# A nanobody against the helical face of a BON domain

## The site

The chemical problem here is a greasy strip with a charged edge. The target, a BON domain-containing protein from the Sinorhizobium/Ensifer group, offers a face made mostly of two helices. Along its middle run aliphatic side chains, a methionine and a tyrosine; around them lie acids and bases. A binder has to cover the greasy part without burying unpaired charge, while meeting the rim with opposite charges. The binder is a nanobody, and both chains are numbered sequentially from their first residue shown.

Target sequence: MFGLTFASHTTSQRYDIVGVMAVTTAIAYCENLTEIDISVTHERGVIYLDGVVPSITAWEEAQKVANEVTGSPIRNRLRVAS

Starting nanobody: EVQLVESGGGLVQPGGSLRLSCAASGRTSSIKIMAWFRQAPGQEREFVAGIILIGGSTLYADSVRGRFTNSRDNSKNTLYLQMNSLRAEDTAVYYCAALALPEEGSEKRRVFYFYWGQGTLVTVSS

Folding the sequences together gives this model.
Amino acid sequence: MFGLTFASHTTSQRYDIVGVMAVTTAIAYCENLTEIDISVTHERGVIYLDGVVPSITAWEEAQKVANEVTGSPIRNRLRVAS
Amino acid sequence: EVQLVESGGGLVQPGGSLRLSCAASGRTSSIKIMAWFRQAPGQEREFVAGIILIGGSTLYADSVRGRFTNSRDNSKNTLYLQMNSLRAEDTAVYYCAALALPEEGSEKRRVFYFYWGQGTLVTVSS
Repeated sequence: MFGLTFASHTTSQRYDIVGVMAVTTAIAYCENLTEIDISVTHERGVIYLDGVVPSITAWEEAQKVANEVTGSPIRNRLRVAS
Repeated sequence: EVQLVESGGGLVQPGGSLRLSCAASGRTSSIKIMAWFRQAPGQEREFVAGIILIGGSTLYADSVRGRFTNSRDNSKNTLYLQMNSLRAEDTAVYYCAALALPEEGSEKRRVFYFYWGQGTLVTVSS
């Protein structure tokens, strides 16, 4: 059984929303992120992360988790709360 | 293995409604996302609607937003697509898809596996 990985520059528009769902799901199953409201959207083959996280560690975990489940470029716009 | 069986396709007039069903069986606990795709003759298969099973969030293609509603019966592992205000351009074979995550082990990478149903034809014609 083979997994699905999204290419960033091909016919990816038809599957951009699947990438959003995959990243959203992966974040939802990450215990360190379950209390954090992270918005996942897509535009032109790029997946965007938006919201406020409590630490740089959470910022980095969100990036890592998103990269694990999709081949699409990730633009991490999360802000670390001060 | 996951098996998906679609039903509910048919012939309908423009402006009409139709409800599609997709029954999932097999290793359904691995399924994290269920979705509908469609393919018109001569076109590539395109996303229509999806539901993230944890939390129940739904997403829609722009072309169907406001007209189609994706829902799931949690007790039956069945995905539904309520299609209202149907148009000729909605004519296509509609496919159910399930995306599953493999069981986590020593691997550091998660990859979704796609499972597809056989499709059900929807024809919107005068």

On the target, I17, V18, M21, A22, T25 and Y29 line one helix, and V65 and V69 lie on the other. R14, E31, K64 and E68 supply charge nearby. In the starting model, the binder's I33 (CDR1) sat on M21, its F47 (framework) and L59 (CDR2) covered I17 and M21, and its F112 (CDR3) touched A22, T25 and V69. The binder's E44 formed a salt bridge with R14.

All structures and outcomes below are computed, not measured: each swap was judged by comparing interface scores from a structure prediction model.

## CDR1 position 33 and the surrounding loops

The first mutant combined I to R at position 33, K to R at position 108, R to L at position 110 and Y to S at position 113. With these in place, the target was predicted to be engaged worse than by the parent, which stayed unchanged. In the parent, I33 rested on the target's M21 and R110 on its V69, while K108 and Y113 had no steady contact. The model could not place the mutant reliably, so its new contacts are unknown. A charged arginine probably suits the greasy surface at M21 poorly, but four swaps share the result.

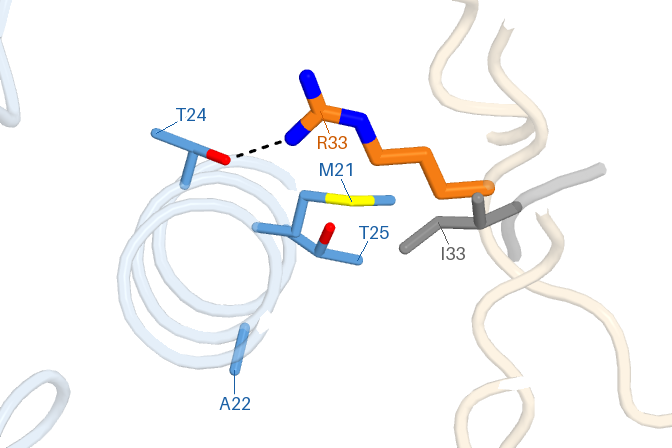
I to R at position 33, with the old side chain in gray, the new one in orange and the target's M21, A22, T24 and T25 in blue. Dashes in these pictures mark polar contacts in a single prediction; only those that persist from model to model count as bonds in the text.

The next mutant carried I to M at position 54, P to L at position 102, E to K at position 107 and V to R at position 111. When these were introduced, the complex with the target was predicted to be tighter, and all four were carried forward. M54 (CDR2) kept the parent's contact with the target's Y29 but lost A28. L102 and K107 made no steady contact, and R111 gave up L4 for a marginal touch on T5. The salt bridge to R14 passed from the binder's E44 to its E46. These contacts do not explain the gain, and no single swap can claim it.

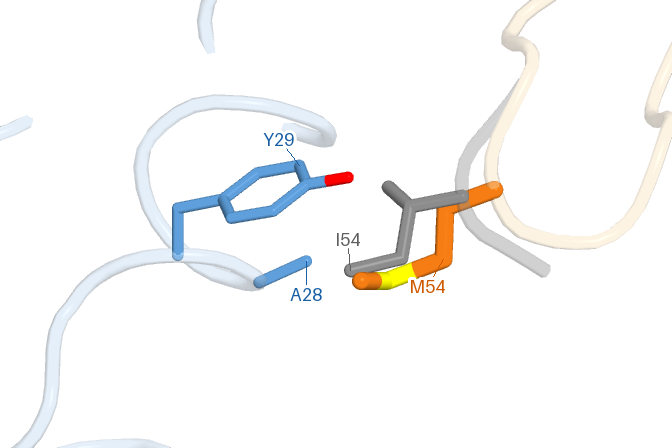
I to M at position 54, with the target's A28 and Y29.

Then came I to T at position 33, L to Y at position 59, R to S at position 110 and Y to F at position 113. The complex between the target and this variant was predicted to bind far less tightly than the parent, which was kept. The pose moved. T33 still touched M21 and gained a hydrogen bond to T25, but Y59 traded I17 and M21 for T24. S110 lost the parent's contact with V65 and its salt bridge with E68, and F113 lost G3. Uncharged serine cannot replace that salt bridge, which may be part of the cost.

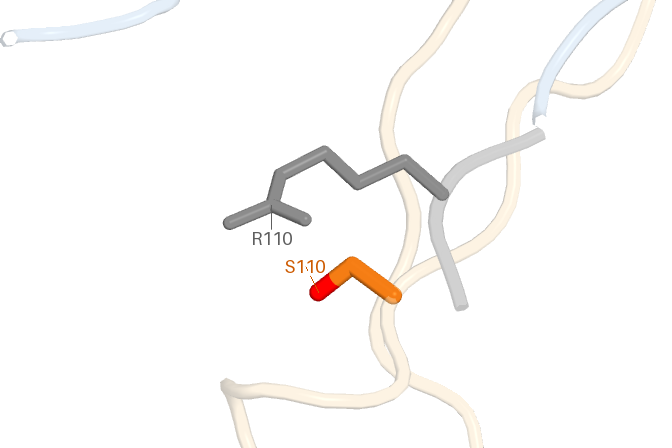
R to S at position 110, with the old binder laid onto the new pose; no target residue is close enough to be drawn.

## From position 33 to the far end of CDR3

One mutant changed only I to V at position 33. With this swap in place, the target was predicted to be engaged far worse than by the parent, so isoleucine stayed. I33 had been resting on the target's M21; the model gave no trustworthy position for V33. Valine is also greasy but one carbon smaller, so lost coverage is a possible reason, though the contacts cannot confirm it.

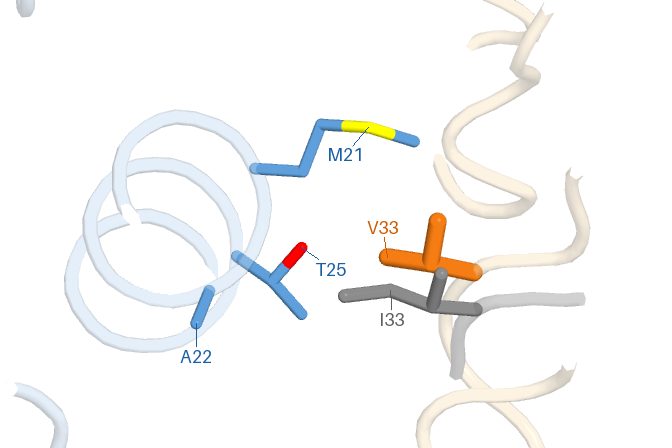
I to V at position 33, with the target's M21, A22 and T25.

Another mutant joined I to R at position 52, L to D at position 101, Y to E at position 113 and Y to F at position 115. When these were introduced, the complex was predicted to be far weaker, and none was kept. In the parent, I52 met M21 and T24, L101 met Y29, Y113 met G3 and Y115 met M1, all on the target. The mutant's own placement was unreliable. Three of the swaps put charge where uncharged side chains had made contact, which probably hurt, although their shares cannot be separated.

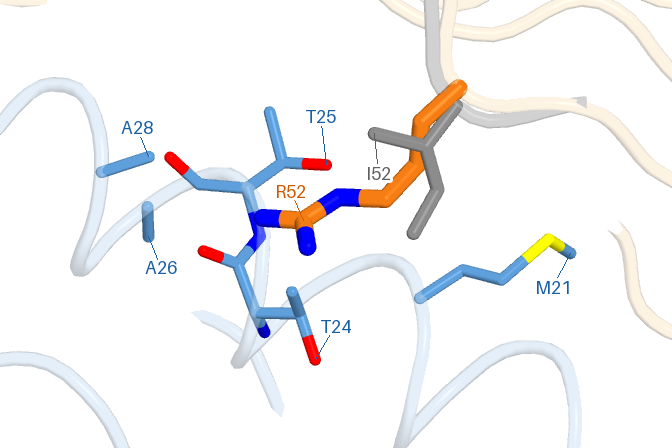
I to R at position 52, with the variant laid onto the parent's pose and the target's M21, T24, T25, A26 and A28.

A single swap, F to W at position 114 in CDR3, followed. The complex between the target and this variant was predicted to bind more tightly than the parent, and W114 was carried forward. F114 had touched the target's L4 and F6. In a shifted pose, W114 lay against V18, and its side chain formed a hydrogen bond to the backbone of V69. Tryptophan is aromatic like phenylalanine but can also hydrogen-bond, which likely helped.

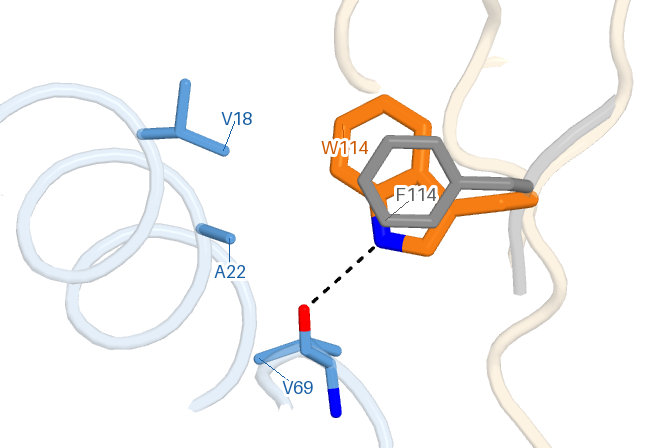
F to W at position 114, with the old binder laid onto the new pose and the target's V18, A22 and V69.

## The CDR2 edge and the CDR3 tip

The next mutant had G to N at position 55, T to I at position 58, L to R at position 101 and R to P at position 110. With these in place, the target was predicted to be engaged about as well as by the parent, which was retained. N55 and I58 touched nothing steadily, as before. R101 kept only a slight contact with the target's Y29. P110 lost the arginine side chain's hydrogen bond to the backbone of Y29 but met C30, while K107 gained a backbone hydrogen bond with E31. Gains and losses may have cancelled.

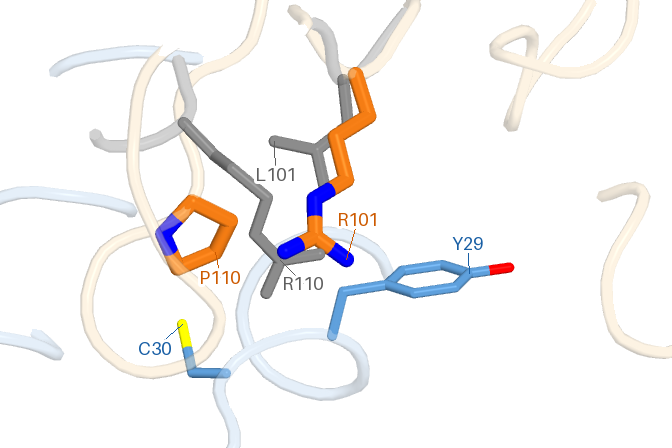
R to P at position 110 and L to R at position 101, with the target's Y29 and C30.

I to V at position 33 returned with S to Q at position 57, L to P at position 102 and R to P at position 110. When these were introduced, the complex was predicted to be far weaker, and the parent stood. The parent's I33 touched M21, A22 and T25; V33 lost A22. P110 met Y29 and C30 without the old hydrogen bond, and L99 lost V69. R109 gained a salt bridge with E68, yet that did not rescue the prediction. The smaller side chain at 33 is a plausible contributor, but not a proven sole cause.

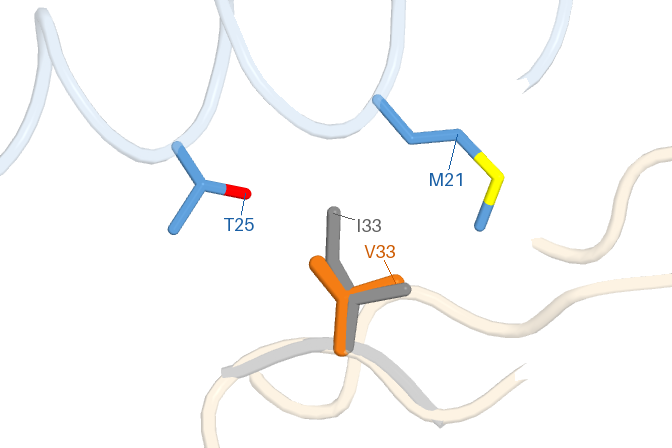
I to V at position 33, with the old binder laid onto the new pose and the target's M21 and T25.

S to Q at position 57, in CDR2, was then tried alone. The complex between the target and this variant was predicted to bind about as tightly as the parent, so serine remained. Neither S57 nor Q57 had a steady contact with the target, which fits the lack of change.

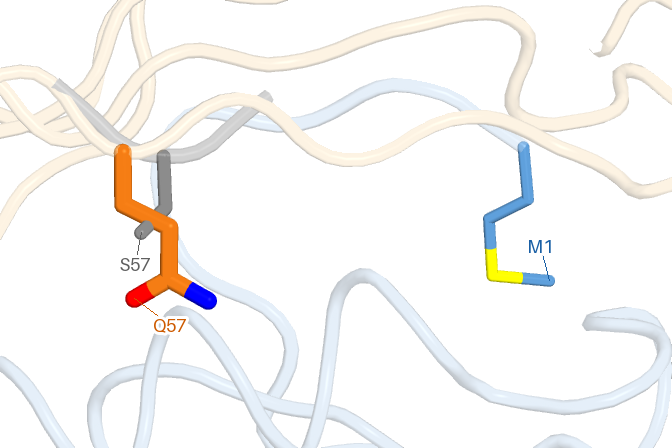
S to Q at position 57, with the target's M1.

## Around A22, T25 and Y29

This mutant brought S to L at position 57, L to W at position 99, L to I at position 101 and R to D at position 110. With these in place, the target was predicted to be engaged far worse than by the parent, which was kept. W99 widened the contact of L99 from A22 and V69 to include T25 and A26, and I101 still met Y29. However, D110 lost the hydrogen bond to Y29's backbone, and W114 lost its own to V69's. Those lost polar contacts may outweigh the extra greasy one.

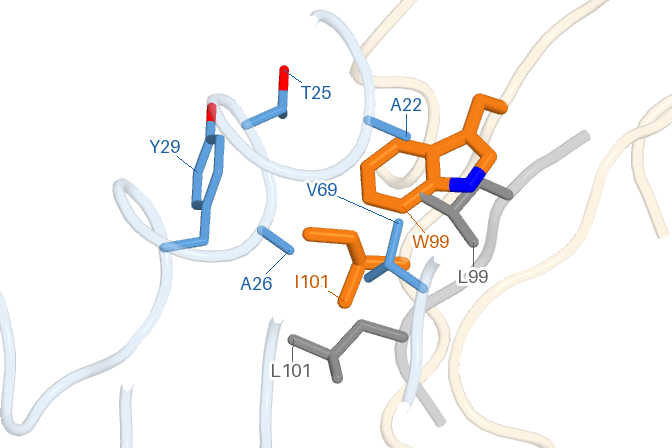
L to W at position 99 and L to I at position 101, with the target's A22, T25, A26, Y29 and V69.

A lone swap of I to N at position 33 came next. When it was introduced, the complex was predicted to be far weaker, and I33 stayed. The isoleucine had covered M21, A22 and T25 on the target; the asparagine could not be placed with confidence. A polar amide is probably a poor match for the greasy part of this surface.

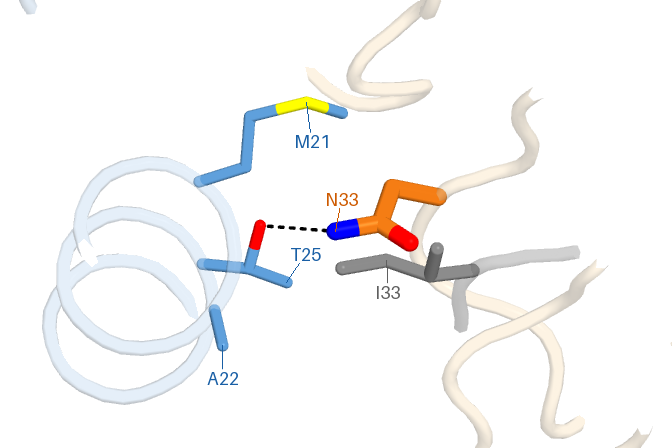
I to N at position 33, with the target's M21, A22 and T25.

I to A at position 33 was also tested alone. The complex between the target and this variant was predicted to bind less tightly than the parent, which did not change. A33 kept T25 but lost M21 and A22. The pose shifted, and L99 lost V69 while L101 and R110 lost Y29. Alanine is greasy but too short to cover as much, a likely reason for the loss.

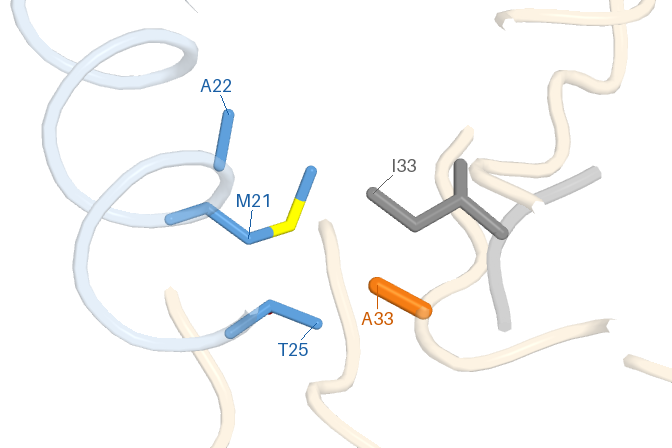
I to A at position 33, with the target's M21, A22 and T25.

The following mutant paired I to V at position 33 with M to F at position 54, S to R at position 57 and L to R at position 101. With these in place, the target was predicted to be engaged far worse than by the parent, and nothing was carried forward. The parent's M54 and L101 both met the target's Y29, and I33 covered M21, A22 and T25. No reliable mutant contacts were available. V33 had also fared badly alone, so it may have contributed here.

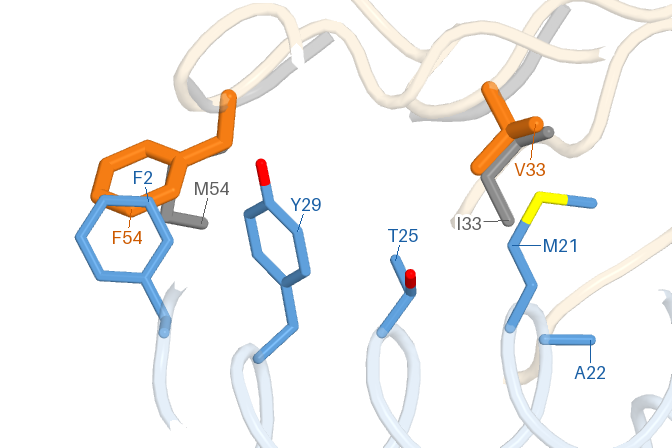
I to V at position 33 and M to F at position 54, with the variant laid onto the parent's pose and the target's F2, M21, A22, T25 and Y29.

## CDR3 along the second helix, with CDR2 opposite

Four CDR3 swaps came together: L to D at position 99, R to E at position 109, F to K at position 112 and W to Y at position 114. When they were introduced, the complex was predicted to be far weaker, and the parent held. L99 had covered A22 and V69, F112 had covered A26 and V69, and W114 had met V18 and bonded to V69's backbone. The mutant had no dependable pose. Charge at 99 and 112 probably clashes with this greasy patch's character.

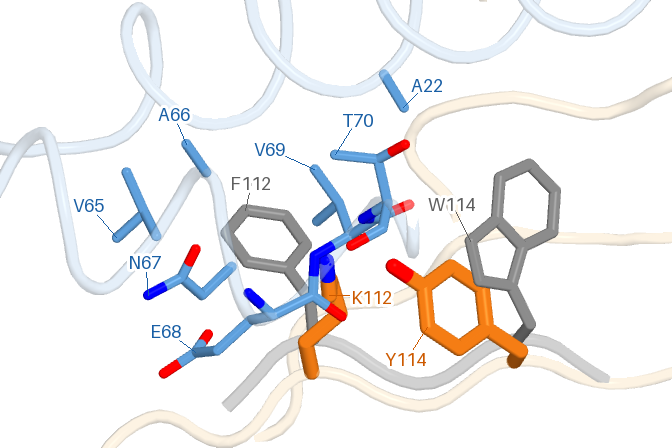
F to K at position 112 and W to Y at position 114, with the variant laid onto the parent's pose and the target's A22, V65, A66, N67, E68, V69 and T70.

The next mutant held I to S at position 52, S to Q at position 57, R to P at position 110 and Y to N at position 113. The complex between the target and this variant was predicted to bind more tightly than the parent, and all four swaps were carried forward. S52 kept its contact with M21, and Q57 gained one. P110 lost a hydrogen bond but met Y29 and C30; N113 stayed free. In the shifted pose, K32 touched T25 and hydrogen-bonded to Y29. These added contacts may explain the gain, but the credit is shared.

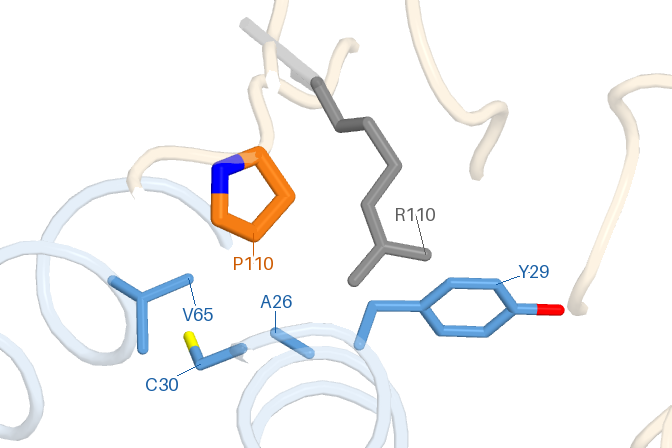
R to P at position 110, with the target's A26, Y29, C30 and V65.

K to Q at position 108, R to K at position 109, F to W at position 112 and W to L at position 114 were then combined. With these in place, the target was predicted to be engaged far worse than by the parent, which was retained. F112 had been resting on A26, Y29, V65 and V69, with its backbone bonded to E68. K108 had met E31, and W114 had bonded to V69's backbone. The mutant's contacts were not resolved. Leucine's side chain cannot make W114's hydrogen bond, one possible cost among four swaps.

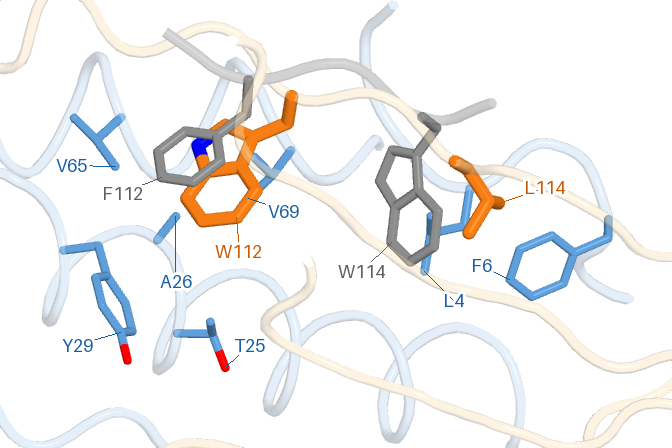
F to W at position 112 and W to L at position 114, with the target's L4, F6, T25, A26, Y29, V65 and V69.

Another mutant combined A to M at position 35, L to F at position 59, K to T at position 108 and F to Y at position 112. When these were introduced, the complex was predicted to be far weaker, and none was kept. M35 gained V18 and M21, and F59 held I17 and M21. T108 exchanged E31 for N32. Y112 formed a side-chain hydrogen bond to A26's backbone but lost Y29, V65 and its own backbone bond to E68. That reduced contact at 112 may matter, though the swaps cannot be separated.

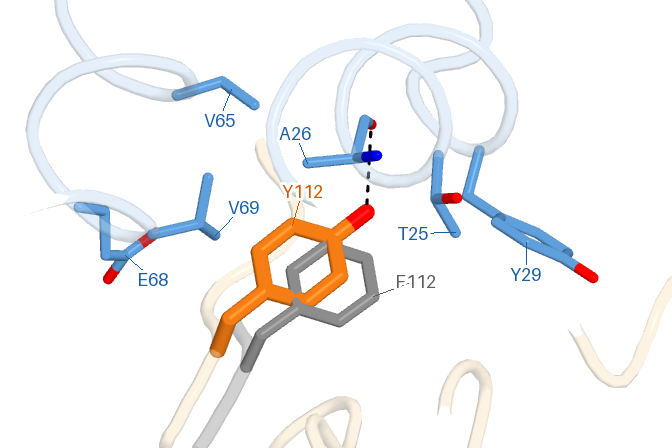
F to Y at position 112, with the target's T25, A26, Y29, V65, E68 and V69.

F to R at position 112 was tried by itself. The complex between the target and this variant was predicted to bind far less tightly than the parent, so F112 stayed. R112 kept V65 and V69 and gained a salt bridge with E68, but lost A26, Y29 and the backbone bond to E68. The binder's K107 also lost E31. One new charge pair probably did not repay the lost aromatic contact.

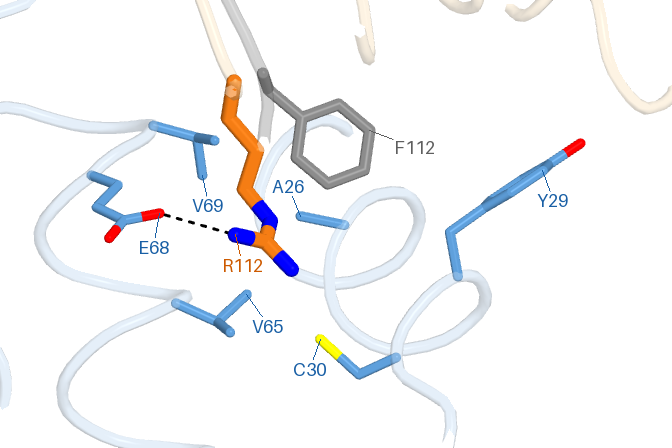
F to R at position 112, with the target's A26, Y29, C30, V65, E68 and V69.

The overall best was therefore the mutant that introduced S52, Q57, P110 and N113, on top of M54, L102, K107, R111 and W114. It was predicted to bind far better than the starting design.

Final nanobody: EVQLVESGGGLVQPGGSLRLSCAASGRTSSIKIMAWFRQAPGQEREFVAGISLMGGQTLYADSVRGRFTNSRDNSKNTLYLQMNSLRAEDTAVYYCAALALLEEGSKKRPRFNWYWGQGTLVTVSS

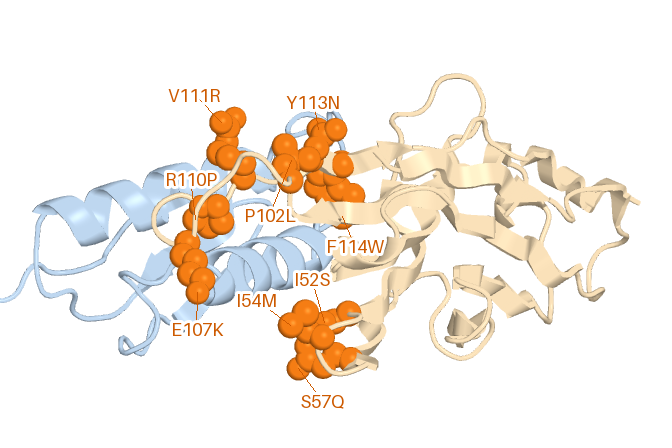
The whole final complex, with the target in pale blue, the binder in pale orange and the side chains that differ from the start as orange spheres.

## What this target wants from a binder

The predictions favor isoleucine at binder position 33, against the target's M21 and A22. Valine, asparagine and alanine each fared worse alone; threonine and arginine did so only in company. Size alone does not rank them, since alanine's predicted loss was smaller than valine's.

They also favor phenylalanine at 112, facing A26, Y29, V65 and V69. Arginine failed there alone, while lysine, tryptophan and tyrosine appeared only in losing groups. At 114, tryptophan beat phenylalanine directly and can hydrogen-bond to V69's backbone.

Leucines at 59, 99 and 101 cover greasy surface in the final model, but their replacements were never isolated. Position 52 accepted serine within a winning group, and glutamine at 57 was neutral alone. Proline at 110 appeared in groups that won, tied and lost, so its own value is open.

At the rim, the final model sets acids at 44 and 46 against R14, K107 and K108 beside E31, and R111 against E68. R109 sits near the like-charged K64, a possible weak point. What the predictions most clearly advise against is trimming position 33 or putting charge at 112.